# Fitting a minibinder to a Serratia DUF1795 protein

This site on a DUF1795 domain-containing protein from Serratia mixes aromatic and aliphatic side chains with acids, amides and hydroxyls, spread over helix, strands and loops. A binder must cover the greasy parts without stranding polar groups away from water and partners.

Target sequence: MNNITYRMNEGKISIPENWRDDSMQVFVVPDDSGVNLVINRTPVPVGLDCEAYYAETLEQFQNSLPGFKELARNQIPLDGAQAQTLEYRWKSPEGEMHQYVVMQVRQALLLTFTVTSPNALAESQRDYFQQIIQSFSAE

Starting minibinder, 73 residues: MRRRFRPIIFSAAVLFAIIQILMELLGIDPDNPEDRARIEREKRQIMAQGNIDEEEFDRLLDLFLEHYEEKQR

Backbone model:
């Protein structure tokens, strides 16, 4: 059984190659705004119809998230293909939250970029985060 | 003493996963141990990926359930 080198900001660690990598990336804006960017991966259901999946997700958010308000949904290019966007607010236990989400099915996983702010995102802030997300490139 | 909550990370994927558990809870038989075991496994996965503890998870789930029940009236 061989190990791989897993690299982090602080250095590297030796991990057995047969372990599943369930990593999540969290980036916090350092200006006390409370804004963060989360990147995560989820397995997609067998036989995924992306349009139906997205529509069902929105319906469930509307029924389940207190104070849910959709602000926008669009499609944007991401690494040479289309990605879906969803922007909304809702009343979390920590107060009202504004979220901007970019998601794209890649192979057998849904790659999701979520920007979360405790305050309304100005359009320039949303555009700034979109530019950061659009810098993603699978190399 | 500070409140001992970690900063809560509310990715859309985590929120969707919690909502999926809520929907399953509404449809399960509470006396069926296989249903309970499946839900418990999913709960643990979400807590790990969402960087939330069990108290935070239970509070979110209760909030979503209460809201859902109010809308059904």
């Amino acid at each position: 059984m061989n190990n791989i080198t897993y690299r982090m900001n602080e250095g590297k660690i030796s991990i057995p190659e047969n372990w599943r990598d369930d990593s999540m990336q969290v980036f916090v804006v350092p200006d006390d705004s409370g804004v963060n960017l989360v990147i995560n991966r989820t397995p997609v259901p067998v036989g995924l119809d992306c349009e139906a999946y997205y529509a069902e997700t929105l319906e469930q958010f509307q029924n389940s998230l207190p104070g849910f308000k959709e602000l926008a949904r669009n499609q944007i290019p991401l690494d040479g293909a289309q990605a879906q966007t969803l922007e909304y607010r809702w009343k979390s236990p920590e107060g009202e939250m504004h979220q901007y989400v970019v998601m794209q099915v890649r192979q057998a996983l849904l790659l999701t970029f979520t920007v979360t702010s405790p305050n309304a995102l100005a359009e320039s802030q949303r555009d700034y985060f979109q530019q950061i997300i659009q810098s993603f490139s699978a190399e | 003493m500070r409140r001992r909550f970690r900063p809560i990370i509310f990715s859309a994927a985590v929120l969707f996963a919690i909502i999926q558990i809520l929907m399953e809870l509404l449809g399960i038989d509470p006396d069926n141990p296989e249903d309970r075991a499946r839900i418990e496994r999913e709960k643990r996965q979400i807590m790990a990926q969402g960087n939330i503890d069990e108290e935070e998870f239970d509070r979110l789930l209760d909030l979503f359930l209460e809201h859902y029940e109010e809308k059904q009236r």

All structures and binding effects here come from evaluating computer-built interfaces, not from measurement. Each candidate is made from the best design so far, the incumbent, and replaces it only if predicted to bind better. Mutations always refer to the binder.

## The N-terminal loop and helix 1

Following I8V, the complex shows improved predicted binding. The loop isoleucine touches target E94, whereas the shorter valine meets target M97 and makes a backbone hydrogen bond to target N36. Losing a methylene may let the loop settle differently. V8 is carried forward.

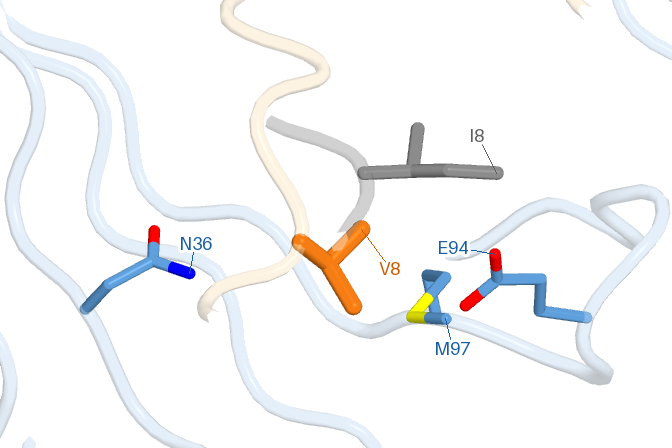
I8V near target N36, E94 and M97, with the old side chain gray, the new one orange and target residues blue. The close-ups each come from a single predicted structure, whose polar contacts are dashed; the text counts only contacts that most of the models share.

For F16K, in helix 1, the predicted call is an improvement over the incumbent. The phenylalanine lies against target Y53, E56, T57, Q60 and F61. Lysine retains the contacts with Y53, T57 and F61 while adding a salt bridge to E56 and hydrogen bonds to T57 and Q60. Its hydrocarbon stem and charged tip plausibly suit this mixed patch better than a ring does. K16 stays, although the backbone bond from binder V8 disappears.

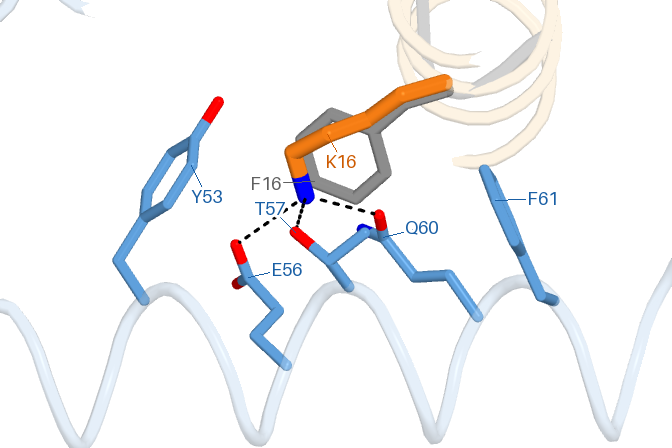
F16K beside target Y53, E56, T57, Q60 and F61.

Versus the incumbent, R4H with L15Y is predicted to bind worse. Loop residue R4 only grazes target E94, and histidine finds no lasting partner. In helix 1, L15 nestles among target F61, L65 and W90; tyrosine loses L65, and binder F10 loses its backbone hydrogen bond to target Q99. A larger, hydroxyl-bearing ring may disturb this hydrophobic cluster, but neither mutation is tested alone.

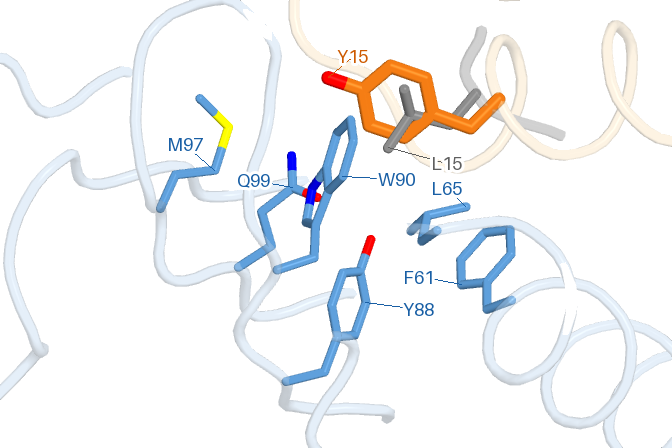
L15Y among target F61, L65, Y88, W90, M97 and Q99.

## Helices 1 and 3 around target S64 and P66

Engineered into helix 3 of the incumbent, L63M preserves predicted binding. Leucine and methionine both rest against target P66 and P93, so either flexible hydrophobic chain seems adequate. L63 remains.

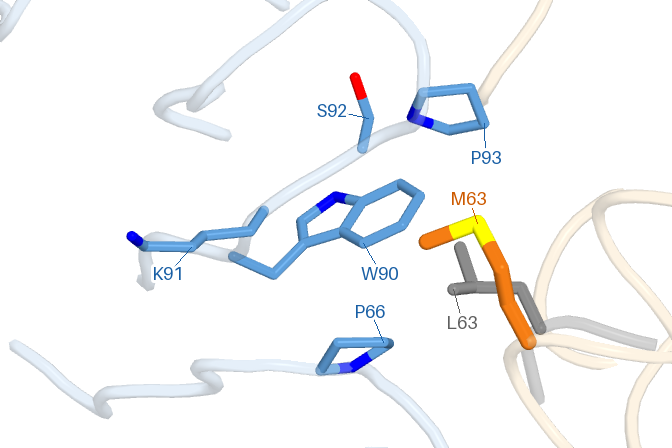
L63M near target P66, W90, K91, S92 and P93.

Following V14S and F64W together, predicted binding is severely impaired. Position 14, in helix 1, has no persistent target contact as either residue. F64, in helix 3, fits against target S64, L65, P66 and W90, while tryptophan merely brushes S64 and P66. The indole may be too bulky, although serine could also destabilize the binder's helix.

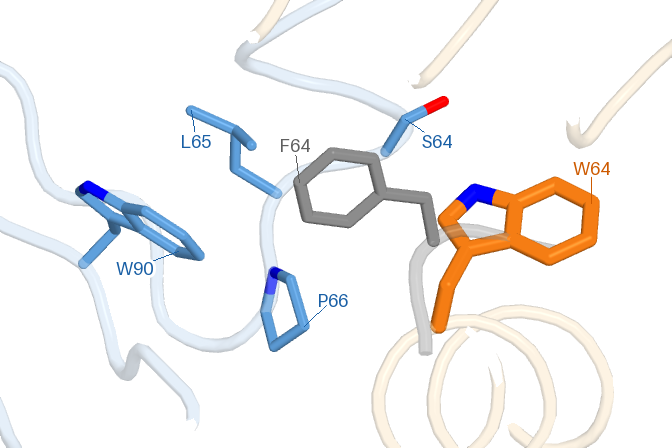
F64W beside target S64, L65, P66 and W90.

The predicted call on I19Y is much weaker binding than the incumbent's. In helix 1, isoleucine contacts target Q60, F61 and S64, and tyrosine gives up F61. Binder K16 also loses F61, and binder F64 loses target W90. The long ring probably pushes neighboring surfaces apart.

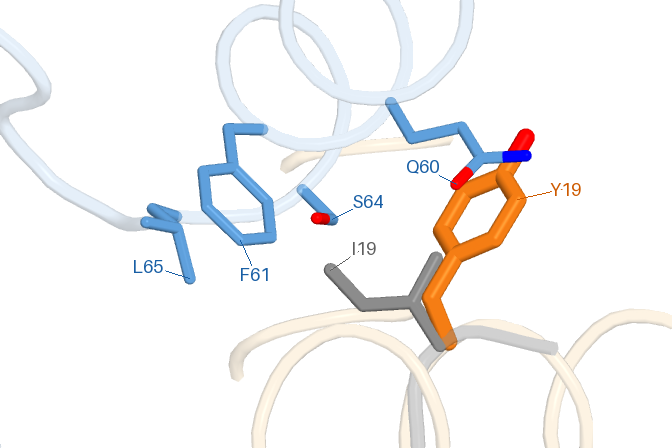
I19Y with target Q60, F61, S64 and L65.

## Loop positions 10 and 5

Against the incumbent, F10V is expected to bind about equally well. Phenylalanine leans on target W90, E94 and M97. Valine loses these contacts but keeps the backbone hydrogen bond to target Q99, suggesting that the ring is dispensable while the backbone stays in place. F10 is retained.

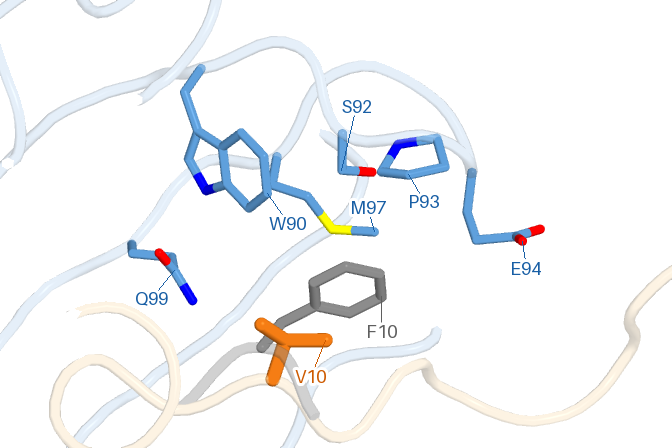
F10V near target W90, S92, P93, E94, M97 and Q99.

Introduced together, F5Y and F10V also leave predicted binding about level. Valine again keeps only the backbone bond to target Q99, and neither ring at position 5 holds onto the target. The incumbent stands.

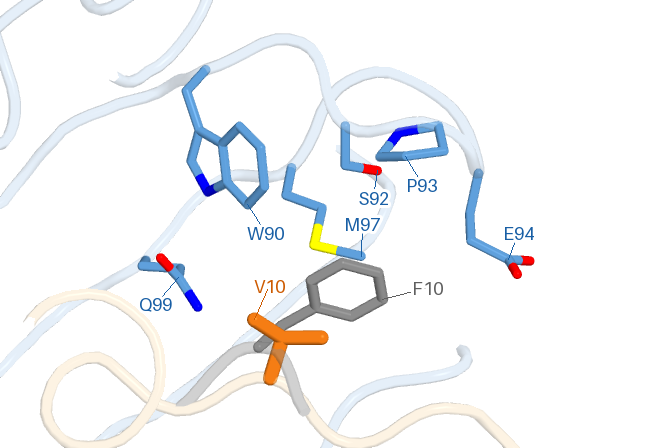
F10V, from the F5Y/F10V candidate, near target W90, S92, P93, E94, M97 and Q99.

Following F10R, the complex shows greatly impaired predicted binding. Where phenylalanine meets target W90, E94, M97 and Q99, arginine's contacts are unknown, because the model cannot place this candidate reliably. Since valine is tolerated, losing the ring is an unlikely explanation. A long, charged side chain may be costly beside W90 and M97, even with acidic E94 nearby.

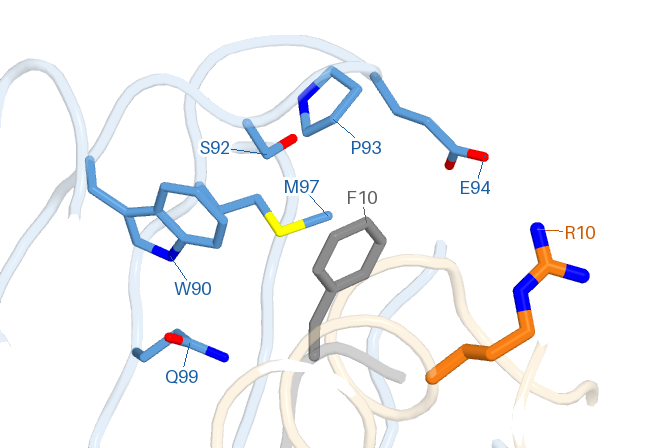
F10R laid onto the earlier design's pose, with target W90, S92, P93, E94, M97 and Q99.

For F5Y alone, the predicted call is essentially unchanged. Neither side chain engages the target consistently, so the added hydroxyl has no evident job, and F5 stays.

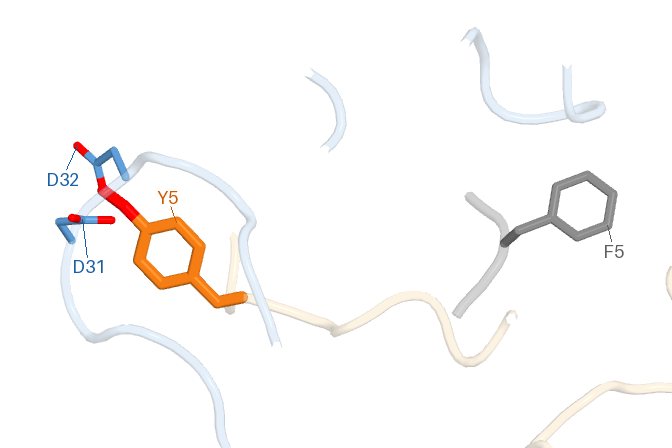
F5Y near target D31 and D32, with the old binder laid onto the new pose.

## Helix 3, the loop and helix 2

Compared with the incumbent, F64L is predicted to bind about as well. Of the phenylalanine's target partners, S64, L65, P66 and W90, leucine keeps only L65. Binder L60 now reaches W90 and binder I19 reaches L65, which may compensate, though binder F10 loses its side-chain contacts. A smaller hydrophobe is tolerated here but is not adopted.

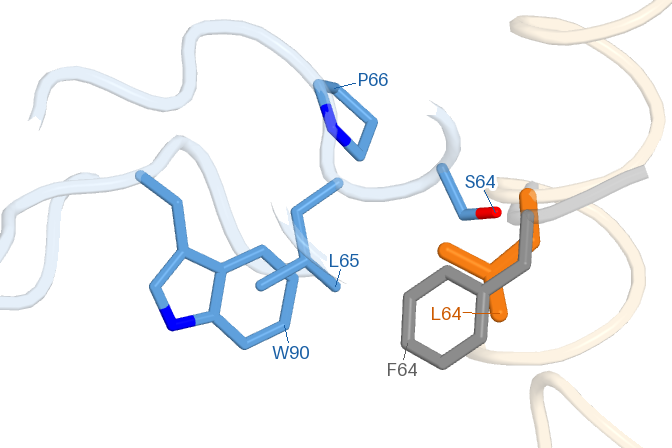
F64L beside target S64, L65, P66 and W90.

Built into helix 3, L60A maintains predicted binding. Leucine sits against target P93, which alanine scarcely reaches, so that contact seems to contribute little. The incumbent keeps L60.

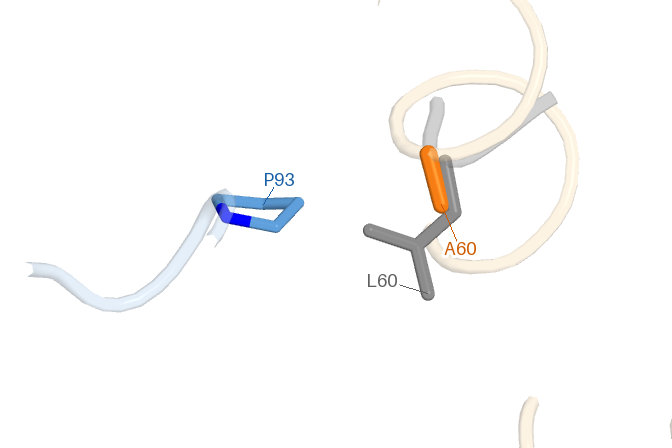
L60A next to target P93.

After F5L, predicted binding is about the same. Leucine, like phenylalanine, forms no stable target contact from this loop position, and the mutation is set aside.

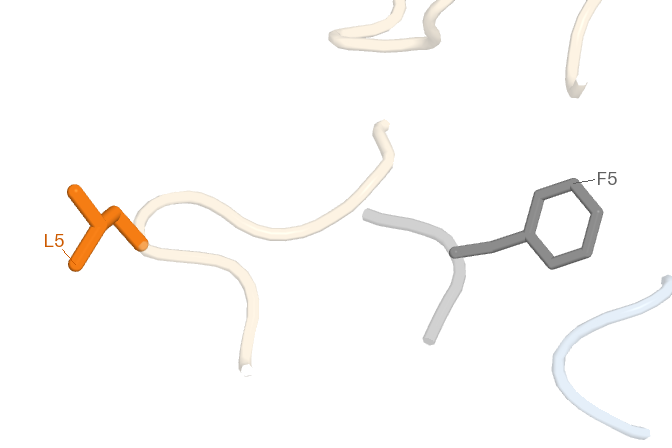
F5L, with the old binder laid onto the new pose and no target residue close enough to draw.

The predicted call for G50F is an improvement on the incumbent. Glycine, in helix 2, makes no regular contact, while phenylalanine reaches target N40 on a strand. The ring probably extends the covered surface, and replacing glycine may also steady the helix. F50 is carried forward.

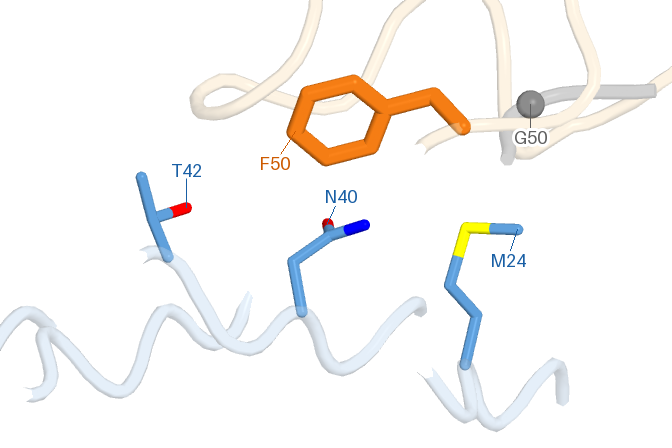
G50F facing target M24, N40 and T42.

## Around the target's P93 and P66 loops

Versus this new incumbent, F10Y with H67T is predicted to bind better. Tyrosine keeps the ring's contacts with target W90, P93, E94 and M97 and the backbone bond to Q99; it loses S92 but adds a hydrogen bond to E94. In helix 3, histidine touches target S64, L65 and P66, and threonine keeps S64 and P66. The new hydrogen bond is an attractive explanation, but no candidate separates the mutations. Both are carried forward.

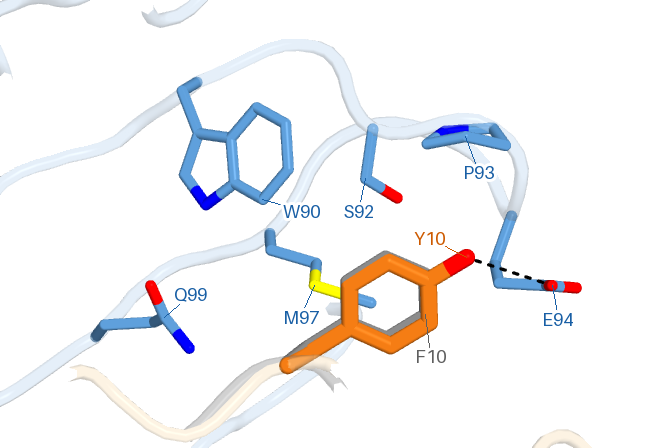
F10Y near target W90, S92, P93, E94, M97 and Q99.

Engineered into helix 3, R59V preserves predicted binding. Arginine and valine both contact target P93. The arginine's salt bridge to target E94, seen in the starting design, is absent from this incumbent, so removing the charge may cost little. R59 remains.

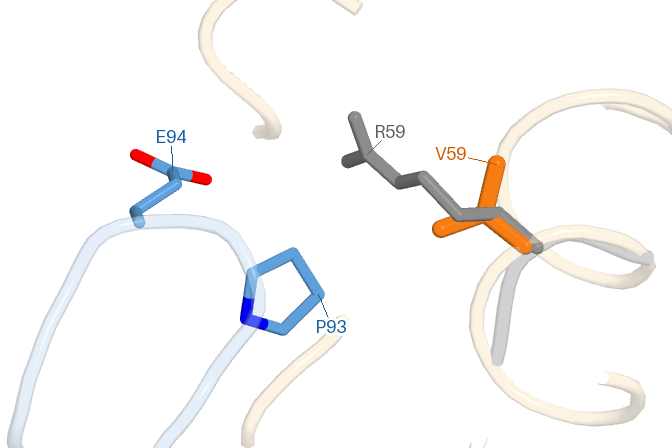
R59V beside target P93 and E94.

Following R59K, predicted binding is likewise about unchanged. Lysine takes over the contact with target P93, consistent with a position that needs only some hydrocarbon there. The incumbent is kept.

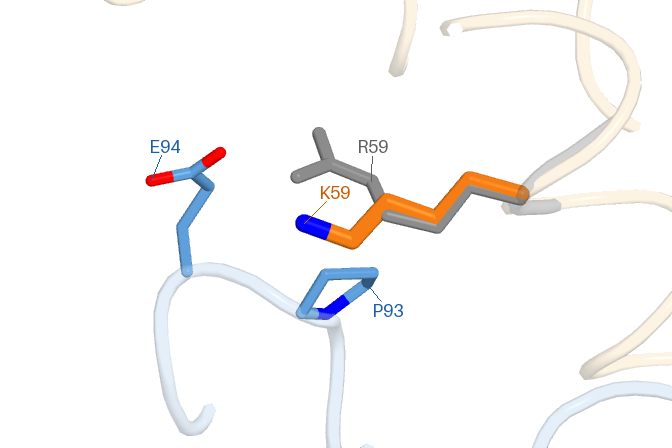
R59K beside target P93 and E94.

## The assembled interface

The best design combines I8V, F10Y, F16K, G50F and H67T. It is predicted to bind far better than the start, with a confidently modelled interface. The contact between binder F50 and target N40 is not evident in this last model, so the reason for that gain remains uncertain.

Final sequence: MRRRFRPVIYSAAVLKAIIQILMELLGIDPDNPEDRARIEREKRQIMAQFNIDEEEFDRLLDLFLETYEEKQR

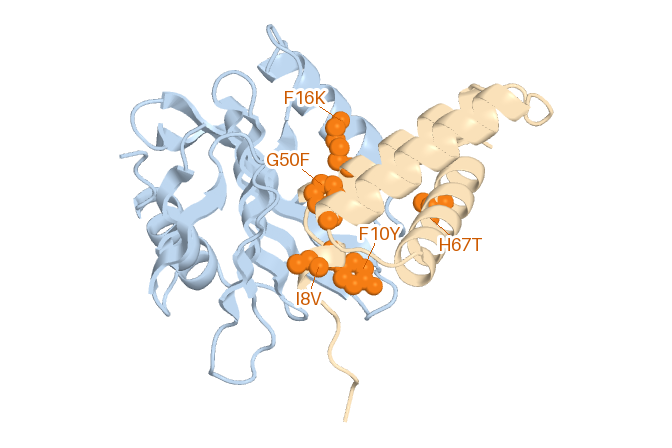
The final complex, with target pale blue, binder pale orange and side chains that differ from the start as orange spheres.

## What this target wants

The predictions favor a hydrophobic center with polar partners at its edges. Binder L15, I19 and F64 cover the patch around target F61, L65 and W90. They favor compact aliphatic residues at 15 and 19, and phenylalanine or leucine at 64. At 16 they favor lysine, whose tip meets target E56, T57 and Q60.

Backbone hydrogen bonds from binder position 10 to target Q99 and from binder A12 to target T114 appear in both the starting and final models. Position 10 accepts phenylalanine or valine, and tyrosine is favored when paired with T67. Valine at 8 and phenylalanine at 50 each improve predicted binding, whereas positions 5, 59, 60 and 63 tolerate the replacements tried.

The predictions argue most strongly against arginine at 10 and tyrosine at 19. They also caution against tyrosine at 15 and tryptophan at 64, although each is seen only alongside another mutation.